The target is a BFN domain-containing protein from Spirosomataceae, possibly a single domain of it. Its binding site spans a helix, neighbouring strands and loops, and mixes hydrophobic with charged side chains.

Target sequence: MQKIEVNVIALTESVSKPQHYVLILQEPKSKKRIPIIIGIHEAKSIAMFMEKLTPSRPQTHDLFISFFDKLQSKLKEVFIHTLDDQTYYSKVFFHDTYKALHEIDARPSDAIAIAIRCDCPIFISELILETTGYLIDEKGREKKGSYAEYSMRELEELLEKVILKEDYESAIRIREAIERRKKAQ

Starting 65-residue minibinder: RRVDKLELEILVDLYEAADNGEPLDYEGFKEILESIEKEYNIDVSDEEYEDFKDRYMEKAEELQQ

Computed backbone of the complex, before any changes:
């Protein structure tokens, strides 16, 4: 499975899910962006760290880092390896004190919160980048037809709505998004 | 931007207060903001304060409907 390095570039409120945020990752060469919907608590943890705001007491992700430091283990990288419907799966890789490589299953939100604290690279599968990645136009808007934060069910429902409204331009873009998702299966 | 990221902390605390049945009024806003300033050892500007107040009150009104 080919992996591509990405960077955290933005965190914004989700338009489709209340009380959720979208973490925006970007592949530096292509400028493709990948949106990952995360909960507000994990979004807060990432946001505070990116702004360099240090809480008075260690929080959950800080505790995790301290635990690894005490065990003399070294976090190596994070890999977002699978998208199944609307759920992303990732692994945190680390070396123990004997330099043996281990992996831990993790939500991307937690894995990324850990990665930024350790300044370790974040990778995503090439397939996910190709199927969910989108570009923005010169006005900073998502190009129509990306729909990357939508599930397959949501896309199919949206398609029905736009056809009923006779918005066939949007219908074409939604069908293209559905087809891209089918290729990822 | 600091304003957008600090809003996240305010929203988290607002949602927790709502879940606990606490009043979502201006006094609640002041308590939340003071707690955040203490937690992170920061001072918000007058402009930031008014922006946070407006955002808080709007969300609080939405939650109480």
């Amino acid at each position: 499975m080919q992996k591509i390095e990405v960077n955290v570039i933005a965190l914004t409120e989700s338009v489709s899910k209340p009380q959720h945020y979208v973490l925006i990752l970007q592949e530096p060469k292509s400028k493709k962006r990948i949106p990952i919907i995360i909960g507000i608590h994990e979004a807060k943890s990432i946001a505070m760290f990116m702004e360099k705001l240090t809480p008075s007491r260690p929080q959950t992700h800080d505790l995790f880092i301290s635990f690894f430091d005490k065990l003399q283990s070294k976090l190596k990288e994070v890999f977002i390896h699978t998208l199944d419907d609307q759920t992303y799966y990732s692994k945190v890789f680390f070396h123990d004190t004997y330099k043996a490589l281990h992996e831990i299953d993790a939500r991307p939100s937690d894995a990324i919160a850990i990665a930024i604290r350790c300044d370790c690279p974040i990778f995503i599968s090439e397939l996910i980048l190709e199927t969910t990645g989108y570009l923005i136009d010169e006005k900073g808007r998502e190009k129509k037809g990306s729909y990357a934060e939508y599930s397959m069910r949501e896309l199919e429902e949206l398609l029905e709505k736009v056809i009923l409204k006779e918005d066939y331009e949007s219908a074409i873009r939604i069908r293209e998004a559905i087809e891209r998702r089918k290729k990822a299966q | 931007r600091r304003v957008d990221k600090l809003e996240l902390e305010i929203l988290v605390d607002l949602y927790e207060a709502a879940d606990n049945g606490e009043p979502l009024d201006y006094e609640g806003f002041k308590e939340i903001l003071e707690s955040i300033e203490k937690e992170y050892n920061i001072d918000v500007s007058d402009e930031e304060y008014e922006d946070f107040k407006d955002r808080y009150m709007e969300k609080a009104e939405e939650l109480q409907q």

All structures, and all verdicts on whether binding rose, fell or held, were computed rather than measured. Edited residues belong to the binder, and edits were carried forward only where stated.

## Position 42

The first design put valine in place of Ile42, a loop residue that grazed target Leu53. This variant was predicted to be a weaker binder than the start. It had no reliable pose, leaving the cause unclear.

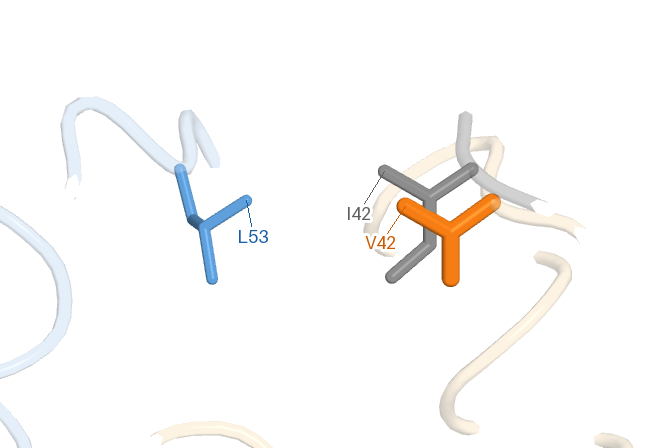
Valine in place of Ile42 near target Leu53, with the old side chain gray, the new orange and target residues blue. These views use one predicted model apiece and draw its polar contacts as dashes; the text goes by what most predictions agree on, which may be fewer bonds.

## Positions 5 and 8

Tyrosine went in place of Lys5 and serine in place of Leu8, both in the first helix. Lys5 had touched target Ala47 and formed a salt bridge with Glu51; Leu8 had met target Tyr21, Ile40, Ala43 and Lys44. The variant was expected to show weaker binding than the running best. Its placement was uncertain, but lost charge or hydrophobic bulk could be responsible.

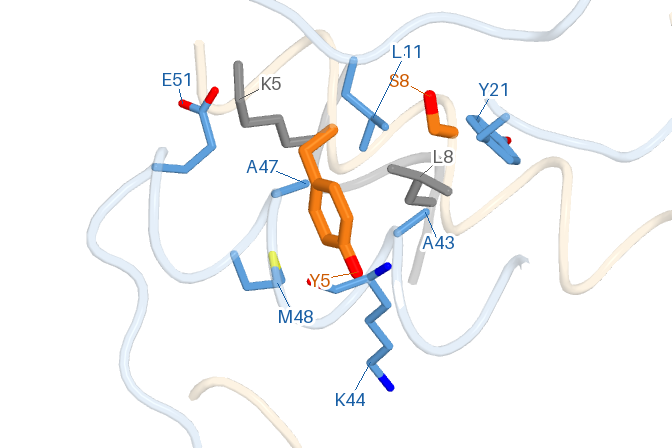
Tyrosine in place of Lys5 and serine in place of Leu8, near target Tyr21, Lys44 and Glu51.

## Position 2

Methionine went in place of Arg2, which lay against target Glu51. With this edit, the binder was predicted to bind worse. No dependable pose emerged, though removing a positive charge near glutamate may have mattered.

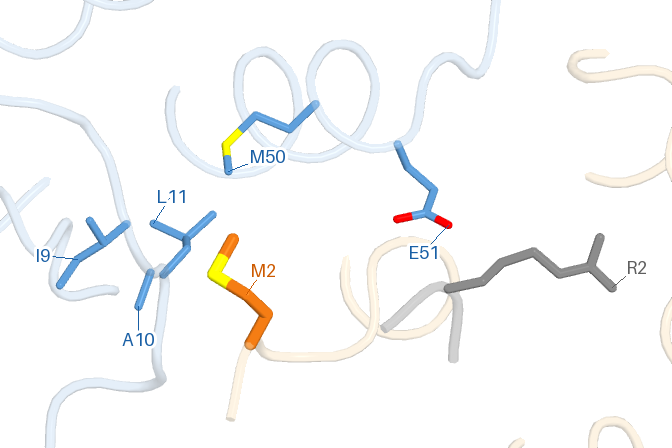
Methionine in place of Arg2, overlaid on the earlier pose near target Met50 and Glu51.

## Position 55

In the third helix, tyrosine went in place of Arg55, which had no steady target contact. Afterwards, the modelled binder held on far more tightly, and became the running best. Tyr55 brushed target Glu13 and Tyr21, while binder Leu11 gained contact with target Ile40. The ring may have helped seat the binder, though such light contacts hardly explain so large a gain.

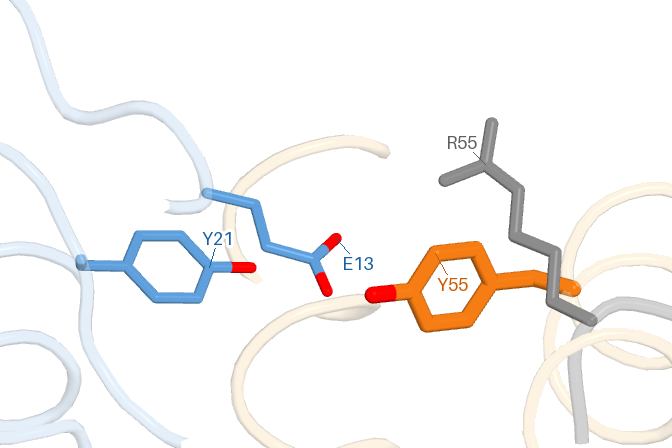
Tyrosine in place of Arg55, near target Glu13 and Tyr21.

## Position 5

Modelled here was isoleucine in place of Lys5, the partner of target Glu51, and it appeared to impair binding. Ile5 touched target Ala47, Met48 and Glu51, and binder Glu9 reached target Met48, but the salt bridge vanished, as did binder Arg2's packing against Glu51. Added hydrophobic contact apparently could not replace the charge pairing.

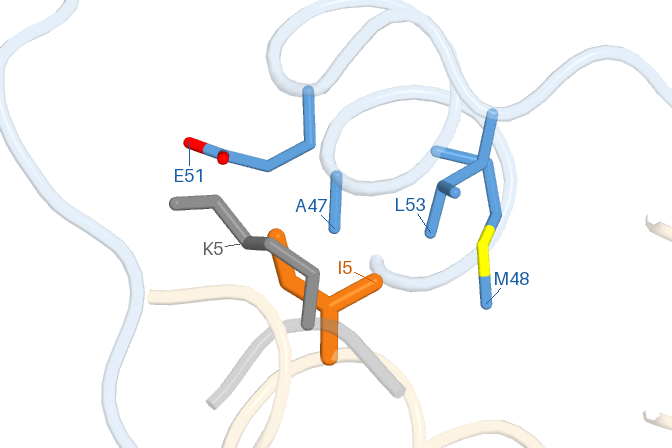
Isoleucine in place of Lys5, near target Ala47, Met48 and Glu51.

## Positions 40 and 59

Alanine went in place of Tyr40 and histidine in place of Lys59. Tyr40, in the second helix, had covered target Met48, Leu53, Thr54 and Pro55; Lys59, in the third, had formed a salt bridge with target Glu13. This variant was a far weaker binder in the prediction. It lacked a trustworthy pose, and losing either ring or charge might explain the drop.

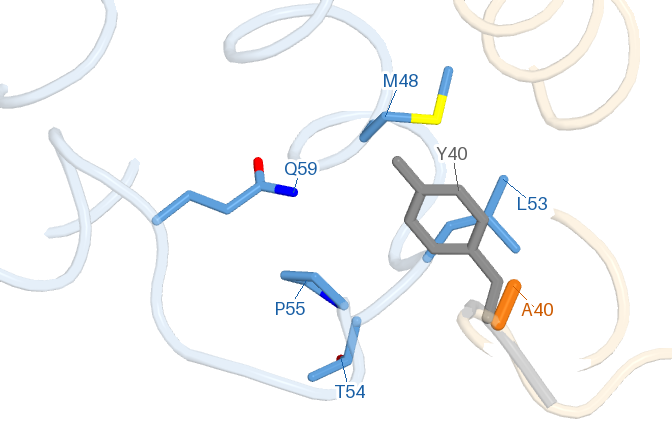
Alanine in place of Tyr40, overlaid on the earlier pose near target Met48, Leu53 and Pro55.

## Position 1

Serine went in place of Arg1, which skimmed target Glu51 from the chain's tip. The variant was expected to show stronger binding and became the running best. Ser1 touched Glu51 just as lightly, so the contacts did not explain the gain.

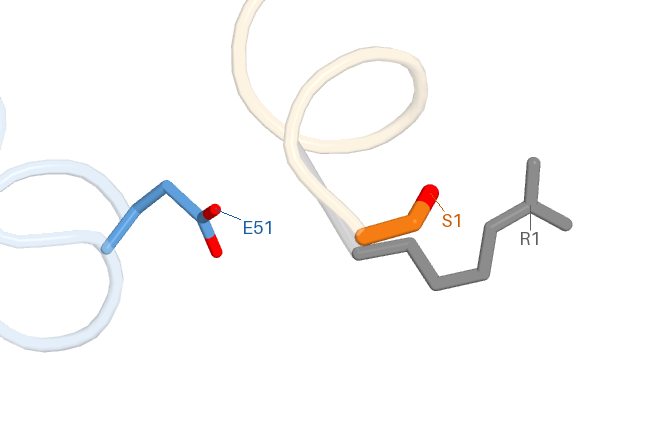
Serine in place of Arg1, near target Glu51.

## Position 9

Methionine went in place of Glu9, the first helix's salt-bridge partner for target Lys44. With this edit, the binder was predicted to bind worse. Met9 lay against target Lys44 and Met48 without the bridge. Binder Lys5 and Tyr40 gained contacts, but binder Leu6 left target Leu53. Lys44 probably prefers a polar neighbour here.

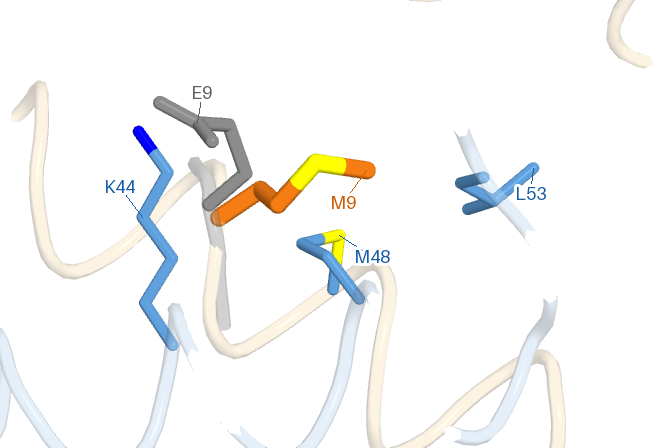
Methionine in place of Glu9, near target Lys44 and Met48.

## Position 39

Glutamine went in place of Glu39, a second-helix residue that touched target Pro55 and hydrogen-bonded to Ser56. Afterwards, the modelled binder held on about as tightly as the running best. Side-chain bonds to Ser56 disappeared, as did a hydrogen bond that binder Tyr55 had by then formed with target Glu13. The Pro55 contact and the backbone-to-backbone bond with Ser56 survived, and perhaps mattered more.

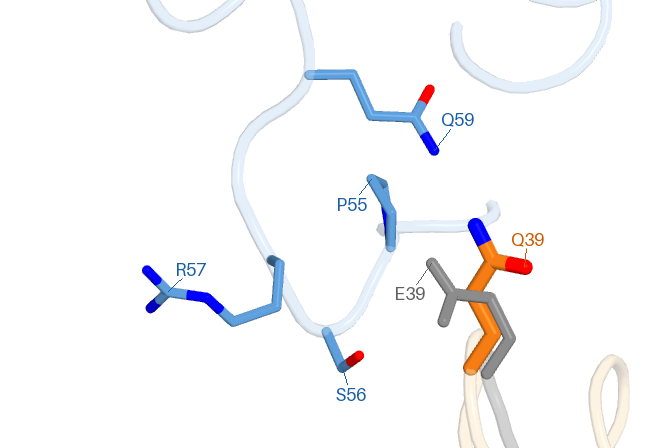
Glutamine in place of Glu39, near target Pro55 and Ser56.

## Position 12

This design modelled methionine in place of Val12, which nestled against target Ile40 and Lys44, and it appeared to impair binding greatly. The binder took a different pose, with Met12 against target Arg175. The longer side chain probably did not fit the original site.

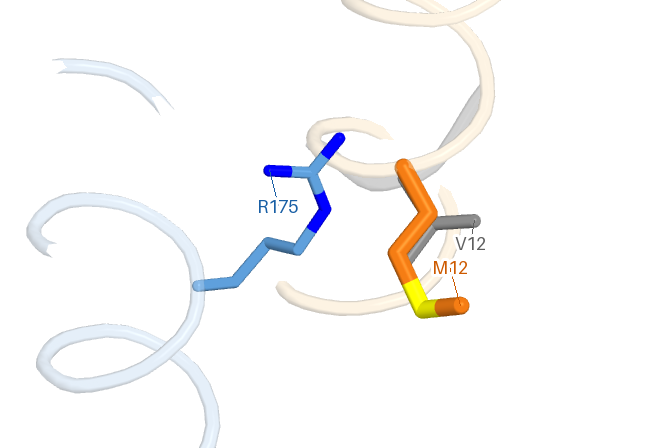
Methionine in place of Val12 near target Arg175, with the old binder overlaid on the new pose.

## Positions 5 and 15

Leucine went in place of Lys5, the partner of target Glu51, and tryptophan in place of Tyr15, which rested on target Gln19 and Ile40. This variant was computed to be a far weaker binder. Its pose was unresolved; the lost charge, the larger ring or both could be responsible.

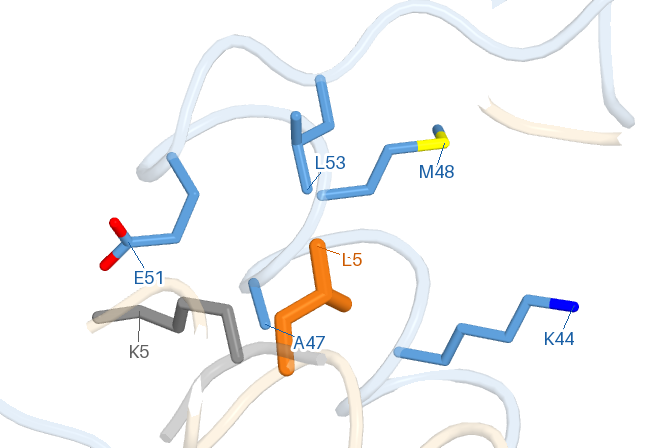
Leucine in place of Lys5, near target Ala47 and Glu51.

## Position 64

Asparagine went in place of Gln64, which made no lasting target contact from the third helix's end. Binding was expected to be on par with the running best. Asn64 also stayed clear, presumably explaining the indifference.

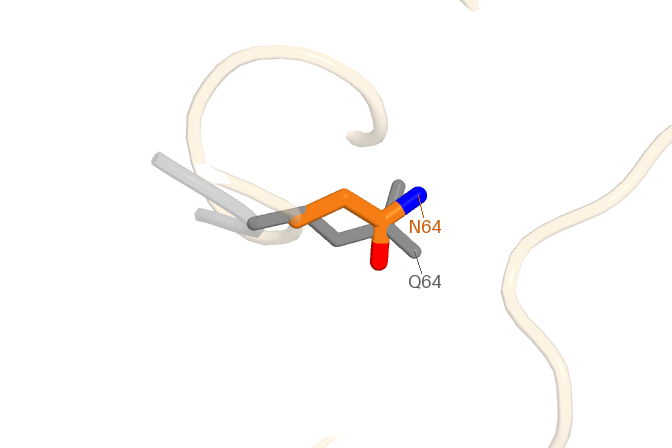
Asparagine in place of Gln64, with no target residue close enough to draw.

## Positions 15 and 39

Serine went in place of Tyr15, beside target Gln19 and Ile40, and leucine in place of Glu39, beside target Pro55 and Ser56. With both edits, the binder was predicted to bind far worse. Ser15 scarcely reached its partners, Leu39 kept its backbone bonding, and binder Lys5 gained target Met48. Since glutamine had been tolerated at 39, the missing ring was the likelier cause, though neither edit was isolated.

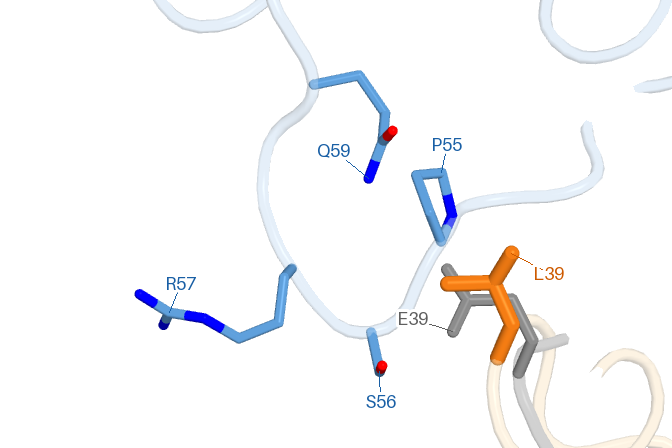
Leucine in place of Glu39, near target Pro55 and Ser56.

## Positions 8 and 9

Isoleucine went in place of Leu8, then touching target Tyr21, Ala43 and Lys44, and glutamine in place of Glu9, salt-bridged to that lysine. Afterwards, the modelled binder held on more tightly, and both edits were kept. Ile8 traded Ala43 for target Leu11, while Gln9 stayed against Lys44 without the bridge. Isoleucine's branching may suit the strands while glutamine preserves polarity, but neither could be credited alone.

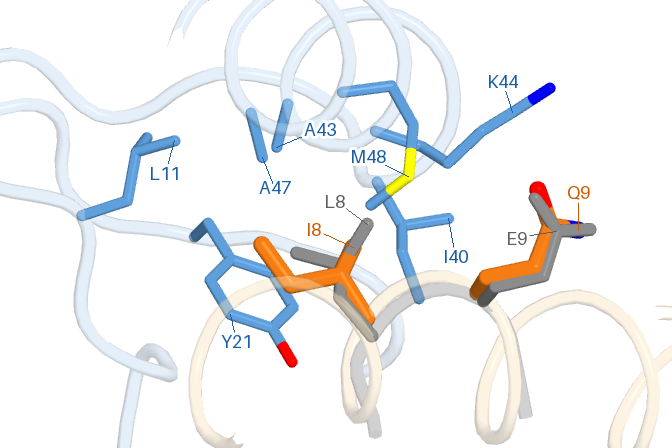
Isoleucine in place of Leu8 and glutamine in place of Glu9, near target Leu11, Tyr21 and Lys44.

## Positions 2 and 15

Modelled next were valine in place of Arg2, by now only grazing target Glu51, and arginine in place of Tyr15, on target Gln19 and Ile40. They appeared to impair binding severely. Val2 brushed target Glu51 and Leu53, and binder Leu11 reached target Gln19. Arg15 hydrogen-bonded to Gln19 but abandoned Ile40, suggesting that covering this hydrophobic residue matters, although Val2 may have contributed.

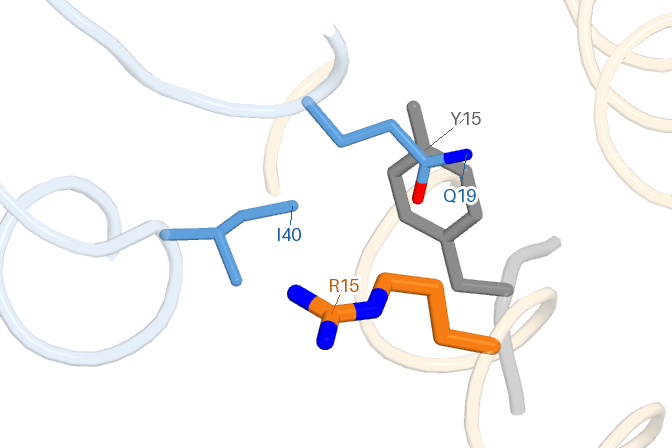
Arginine in place of Tyr15, near target Gln19 and Ile40.

## Isoleucine at 9

Isoleucine went in place of Gln9, which leaned on target Lys44. This variant was predicted to be a weaker binder than the running best. Ile9 added target Met48, and binder Glu39 packed against target Ser56, but as with methionine, a nonpolar side chain seemed ill suited beside the lysine.

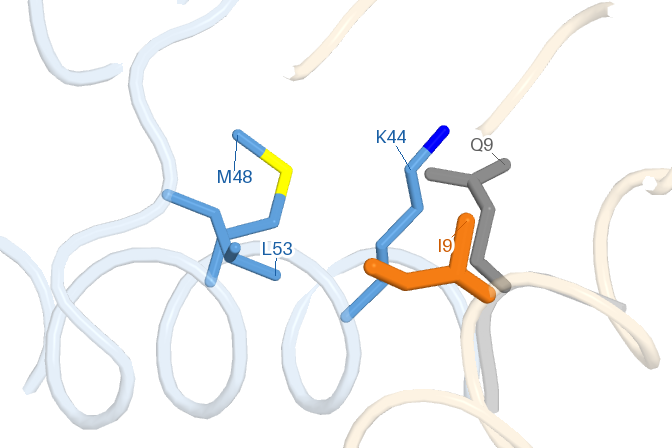
Isoleucine in place of Gln9, near target Lys44 and Met48.

## Positions 40 and 55

Arginine went in place of Tyr40, which covered the target patch from Met48 to Pro55, and leucine in place of Tyr55, hydrogen-bonded to target Glu13. The variant was expected to show far weaker binding. It could not be placed reliably, and losing either tyrosine might account for that.

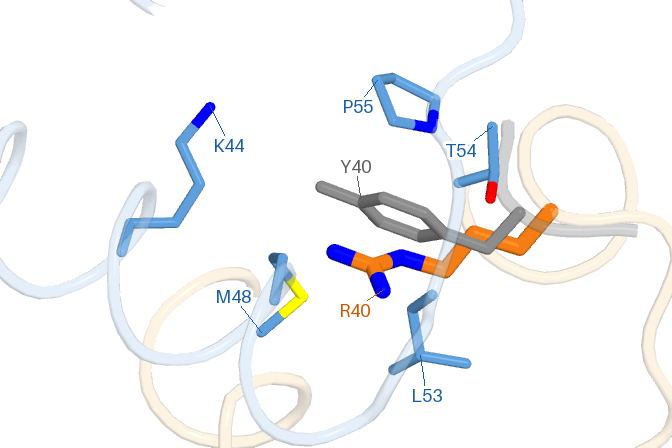
Arginine in place of Tyr40, overlaid on the earlier pose near target Met48, Leu53 and Pro55.

## Tryptophan at 9

Tryptophan went in place of Gln9, the neighbour of target Lys44. With this edit, the binder was predicted to bind far worse. Trp9 spread across target Lys44, Met48 and Leu53. Despite new hydrogen bonds to target Gln59, binder Leu6 lost target Leu53 and binder Glu39 lost target Pro55, suggesting that the ring crowded them out.

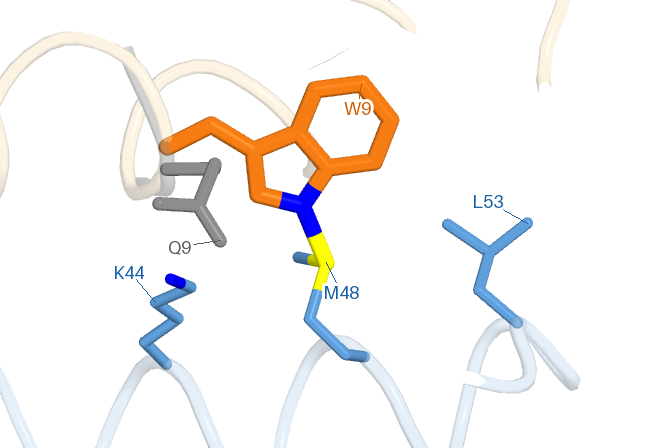
Tryptophan in place of Gln9, near target Lys44, Met48 and Leu53.

## What the target wants

The best design carried Ser1, Ile8, Gln9 and Tyr55, and was predicted to bind far better than the start, with a confidently modelled interface.

Final sequence: SRVDKLEIQILVDLYEAADNGEPLDYEGFKEILESIEKEYNIDVSDEEYEDFKDYYMEKAEELQQ

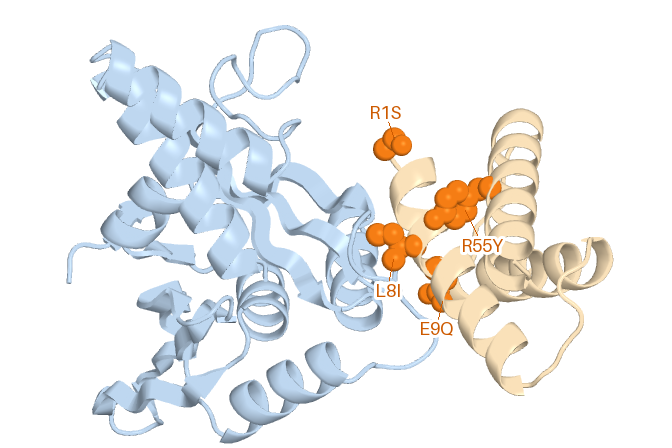
The final complex, with the target pale blue, the binder pale orange and side chains differing from the start as orange spheres.

Along the binder's first helix, the predictions favored a positive charge at 5 for target Glu51, a branched hydrophobic residue at 8 for target Leu11 and Tyr21, and a polar one at 9 beside target Lys44. Around target Ile40, they favored compact valine at 12 and probably tyrosine at 15.

From the other helices, the favored design offered backbone bonding from 39 to target Ser56, tyrosine at 40 over target Met48, Leu53 and Pro55, and Tyr55 and Lys59 for target Glu13. Tyr55 helped on its own, as did Ser1 at the chain's tip, whereas the evidence for positions 8, 15, 40 and 59 came only from paired edits.

The predictions argued against lengthening residue 12, stripping the interface tyrosines, or putting hydrophobic side chains at 5 or 9, even when these touched more of the target.